The target was acylphosphatase from Hyphomicrobiales.

Target sequence: MSSKLATRLLIRGRVQSVGYRAWFAAEAERRRLTGWVRNRRDGSVEALILAPAETLHDLIEASRSGPPAARVTEVAFSEEDVQESEAGPGFDVRPTA

Starting nanobody, numbered sequentially along the chain: QVQLQESGGGLVQPGGSLRLSCAASGSISSDLSFGWYRQAPGKQRELVAAIRSNGSGSYADSVKGRFTISRDNAKNTVYLQMNSLKPEDTAVYYCTALDFLRSGMYWGQGTQVTVSS

All structures and binding effects described here came from computation rather than experiment.

The first variant, S33F, replaced a serine in the binder's CDR1 loop that hydrogen-bonded to target His57. The mutation was predicted to be harmless but no improvement, and the starting design remained the current lead. Phe33 lay against target Ala53 and Leu56, but the serine's hydrogen bond disappeared, as did one from binder Thr96 to the same histidine. New packing may have roughly balanced the polar losses.

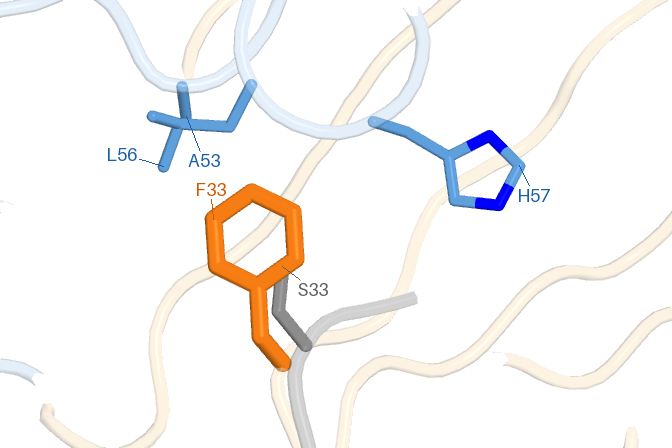
S33F beside target Ala53, Leu56 and His57, with the old side chain gray, the new one orange and target residues blue. In every panel, a dashed line is a polar contact in that particular model; the text goes by what most predictions agree on, which may be fewer bonds.

G104N altered a CDR3 glycine that only grazed target Arg64 and Phe77. The variant was inferior by the score. Asparagine added no real contact, and binder Tyr37 lost its hydrogen bond to the backbone of target Asp58. A polar side chain of this size may have disturbed the loop without offering anything in return.

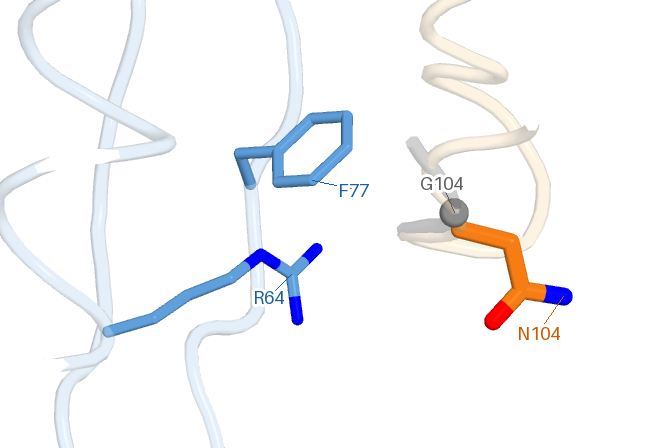
G104N with target Arg64 and Phe77.

L98H+D99M changed two CDR3 neighbours: Leu98 rested against target Leu56, His57, Ile60 and Phe77, whereas Asp99 hardly reached Phe77. The result was a large predicted loss, and the binder could not be placed reliably. A polar histidine probably suited this mostly hydrophobic patch poorly, although the two mutations were not separated.

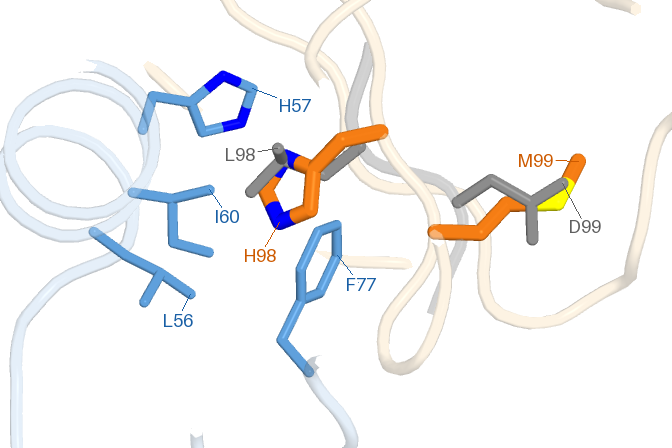
L98H+D99M laid onto the earlier design's pose, with target Leu56, His57, Ile60 and Phe77.

S58G+F100M removed a CDR2 serine that hydrogen-bonded to the backbone of target Glu54, and a CDR3 phenylalanine that covered target Leu56, Phe77, Ser78 and Glu79. The pair was predicted to be helpful, and the variant became the current lead. Gly58 bonded to Glu54 through its own backbone, Met100 kept the ring's partners except Ser78, and binder Ser33 and Ala50 packed against target His57 in place of binder Tyr37 and Met105. A smaller residue at one site and a more flexible one at the other may have let the binder settle better, but neither could be credited alone.

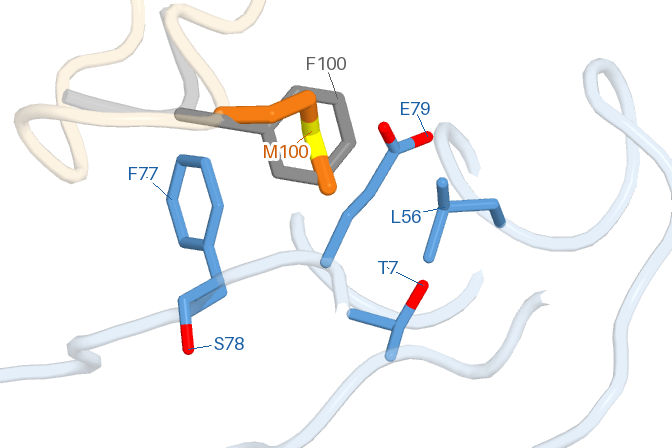
F100M with target Thr7, Leu56, Phe77, Ser78 and Glu79.

In S103L, leucine replaced a CDR3 serine that lay against target Ala76 and Phe77 and hydrogen-bonded to the Phe77 backbone. By the model, this variant was far less likely to bind. No dependable complex emerged. Leucine lacks a hydroxyl to bond with the target strand, and it may also have been too bulky for so close an approach.

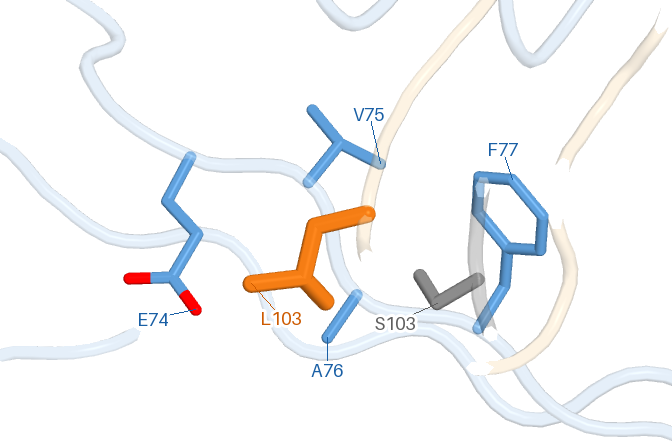
S103L with target Glu74, Val75, Ala76 and Phe77.

L98E+M100F put glutamate where leucine met target Leu56, His57, Ile60 and Phe77, and restored phenylalanine where methionine met target Leu56, Phe77 and Glu79. The combination was predicted to be very harmful, and its binding geometry was uncertain. Since Phe100 had been accommodated in the starting design, the likelier cause was the cost of burying a negative charge against hydrophobic side chains.

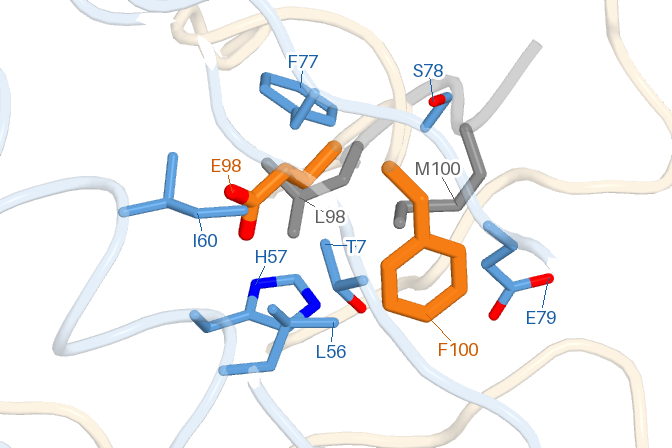
L98E+M100F laid onto the earlier design's pose, with target Thr7, Leu56, His57, Ile60, Phe77, Ser78 and Glu79.

R52N+M100N replaced both that methionine and a CDR2 arginine, which touched target Ala53 and formed a salt bridge with target Glu79. The variant was far inferior by the score and yielded no trustworthy pose. Short, neutral asparagine could presumably reproduce neither the arginine's charge pairing nor the methionine's nonpolar packing, though the share of each was unknown.

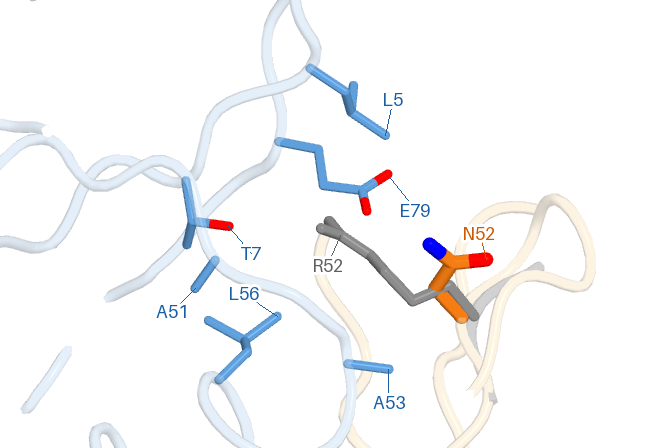
R52N laid onto the earlier design's pose, with target Leu5, Thr7, Ala51, Ala53, Leu56 and Glu79.

N54F enlarged a CDR2 residue that had only brushed target Leu5. The predicted effect was neutral, and the mutation was not kept. Phe54 packed against Leu5, and binder Met105 and Trp107 reached target Glu61, but binder Gly58 lost its bond to target Glu54. Extra hydrophobic contact at this edge apparently brought little net benefit.

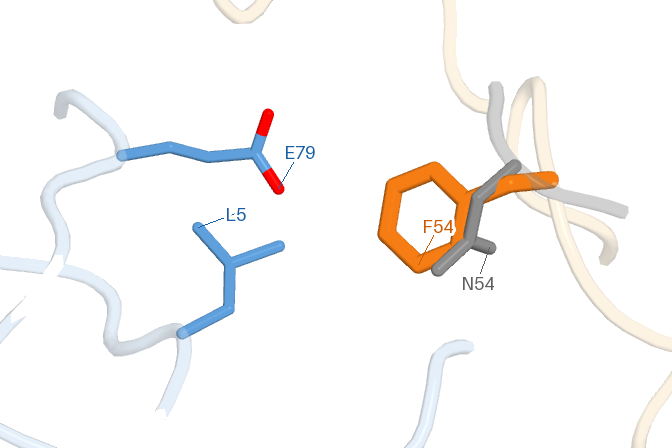
N54F with target Leu5 and Glu79.

D31F+G104P removed a CDR1 aspartate close to the like charge of target Glu79, along with the glycine that skimmed target Phe77. A large predicted loss followed, with no reliable placement of the binder. Proline may have forced an unsuitable backbone shape on CDR3, or phenylalanine may have fitted badly beside the glutamate; the variant could not distinguish these possibilities.

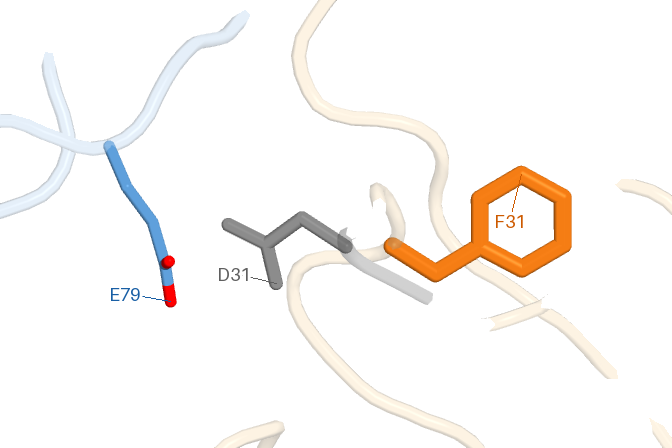
D31F laid onto the earlier design's pose, with target Glu79.

R52L+G104L substituted leucine for both the arginine paired with target Glu79 and the glycine near target Phe77. The model rated this variant less likely to bind. Leu52 still touched target Ala53 but could not form the salt bridge, and binder Ser33 lost part of its contact with target His57. The missing charge pair was a plausible cause, although bulk at position 104 could have contributed.

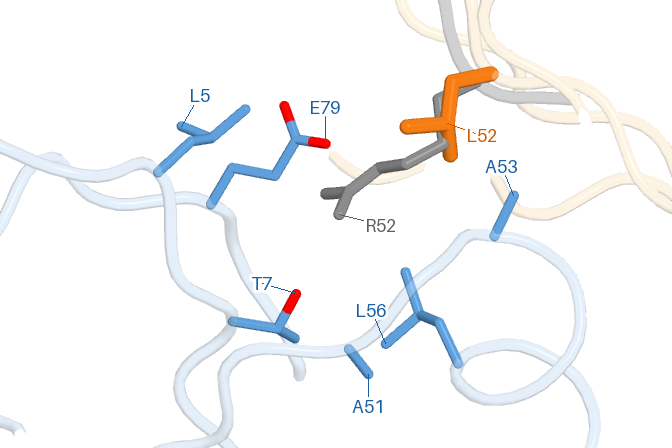
R52L with target Leu5, Thr7, Ala51, Ala53, Leu56 and Glu79.

S33F was then made in the current lead carrying S58G+F100M, where Ser33 packed against target His57 and hydrogen-bonded to it through both side chain and backbone. This was a predicted gain, and it was carried forward. Phe33 reached target Ala53 and Leu56 while keeping the packing and backbone bond to His57. Binder Tyr37 also gained contacts with target His57 and Glu61, although CDR2 gave up some with target Ala53 and Glu54. The earlier, neutral S33F had not engaged His57, which suggested that the intervening mutations had positioned the ring more favorably.

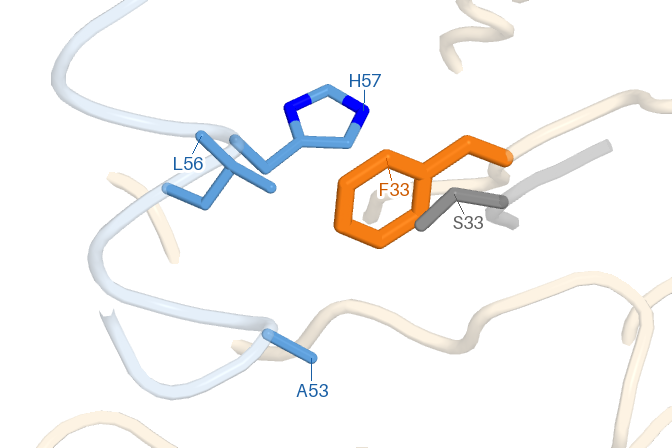
S33F with target Ala53, Leu56 and His57.

G58N added a side chain to a glycine that by now scarcely contacted target Ala53 and Glu54. It was predicted to be strongly harmful. Asn58 packed against and hydrogen-bonded to Glu54, yet binder Phe33 lost its hold on target His57, and binder Tyr37 lost its bond to that residue's backbone. The new local contact seemed to have shifted the binder at the expense of more valuable ones.

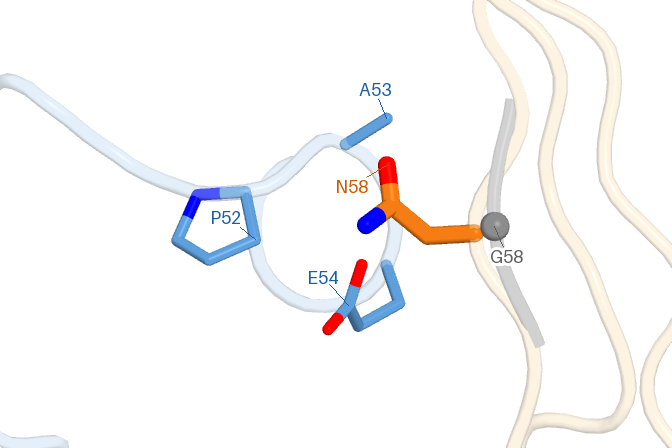
G58N, with the old binder laid onto the new pose, beside target Pro52, Ala53 and Glu54.

The neighbouring mutation, G57A, changed another binder glycine at the fringe of target Ala53 and Glu54. The variant was equivalent by the score, so the current lead stood. Binder Ala57 only grazed target Ala53 and nothing changed elsewhere, suggesting room for a methyl group but no use for it.

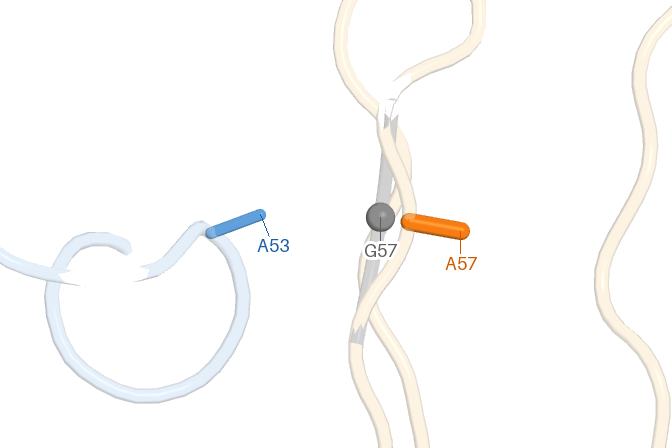
G57A with target Ala53.

F34L+Y59P involved two binder residues with marginal contacts, Phe34 in CDR1 with target His57 and Tyr59 in CDR2 with target Glu54. The outcome was a predicted loss. Both replacements remained marginal, and binder Tyr37 lost its bond to the target His57 backbone. The effect may have been indirect, through altered packing within the nanobody or a strand distorted by proline.

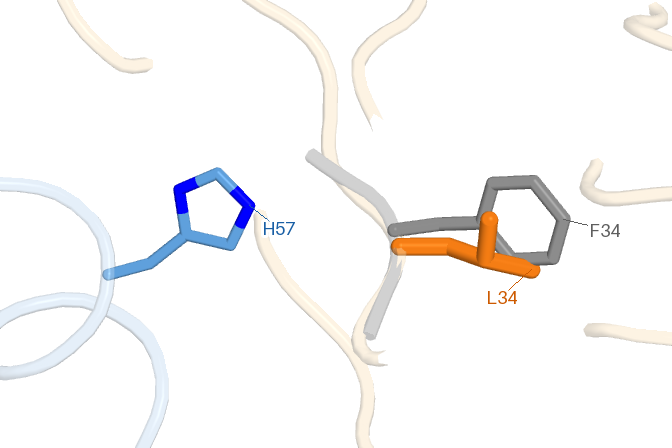
F34L with target His57.

L98T+G104L shortened the leucine lying against target His57, Ile60 and Phe77 and enlarged the glycine at the edge of Phe77. By the model, the variant was much less likely to bind. Thr98 retained only Phe77, Leu104 added nothing, and binder Met105 parted from target Arg64. Poorer coverage of the hydrophobic patch was a likely reason, but the effect of Leu104 was not isolated.

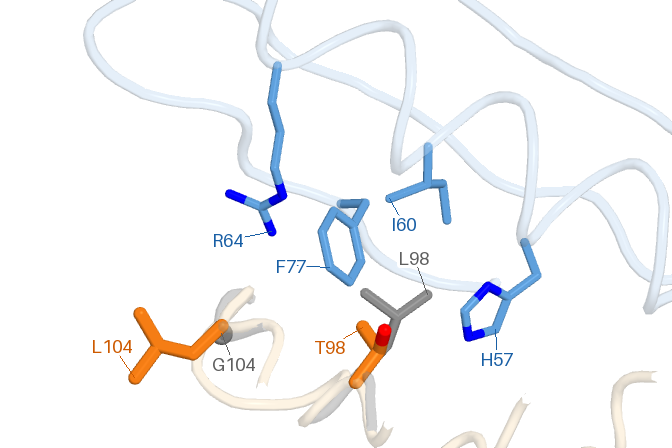
L98T+G104L with target His57, Ile60, Arg64 and Phe77.

G104A gave a methyl group to the same glycine, still in faint contact with target Phe77. The variant was superior by the score and became the current lead. The contacts were unchanged and did not explain the gain. Alanine may have steadied the loop by restricting its backbone, without the bulk of asparagine or leucine.

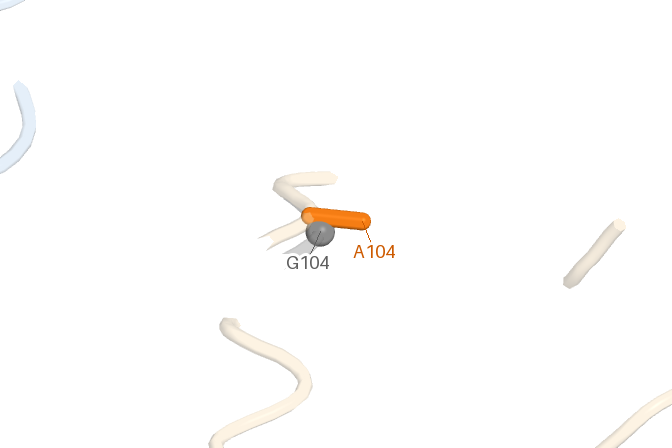
G104A, with no target residue close enough to be drawn.

D31N neutralized the aspartate that sat near the negative charge of target Glu79. The mutation was predicted to be harmless, with no clear benefit, and was not retained. Asn31 hydrogen-bonded to Glu79, and binder Arg52 gained a bond to the backbone of target Ala51. The original repulsion had perhaps cost little, being offset by that arginine or screened by water.

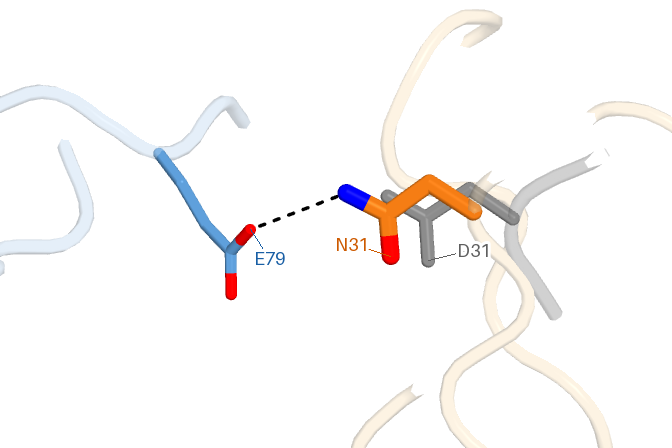
D31N with target Glu79.

The best design overall carried S33F+S58G+F100M+G104A. It was far superior to the starting nanobody by the score, and its interface was predicted with confidence.

Final sequence: QVQLQESGGGLVQPGGSLRLSCAASGSISSDLFFGWYRQAPGKQRELVAAIRSNGSGGYADSVKGRFTISRDNAKNTVYLQMNSLKPEDTAVYYCTALDMLRSAMYWGQGTQVTVSS

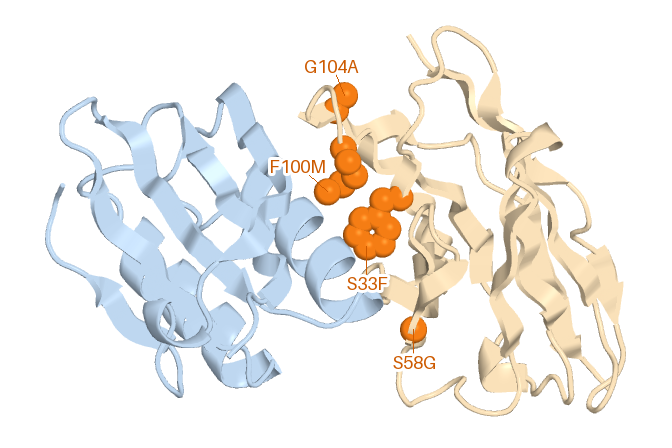
The whole final complex, with the target pale blue, the binder pale orange and the side chains that differ from the start as orange spheres.

Taken together, the predictions favored a binder that covered the patch formed by target Ala53, Leu56, His57 and Ile60 on a helix and Phe77 on a strand with nonpolar side chains: phenylalanine at binder position 33, leucine at 98 and methionine at 100. The ring at 33 helped only once S58G+F100M was present. Around this patch, the favored design used binder Tyr37 and Thr96 to hydrogen-bond with target His57, and the small hydroxyl side chain of binder Ser103 to reach the target Phe77 backbone. Positive charges met the acidic rim, with binder Arg52 paired to target Glu79 and binder Arg45 to target Glu61, while binder Leu47, Ala50, Met105 and Trp107 added packing along the helix. Small residues were preferred at binder positions 58 and 104, glycine and alanine respectively.

The predictions disfavored leucine at binder position 103 and asparagine at 58 or 104. They also disfavored variants that made position 98 polar or charged, removed Arg52, or put proline at 59 or 104, though that evidence came only from paired mutations. New peripheral contacts from binder positions 31 and 54 brought no predicted gain, and an added hydrogen bond was a poor trade when it loosened the contacts around target His57.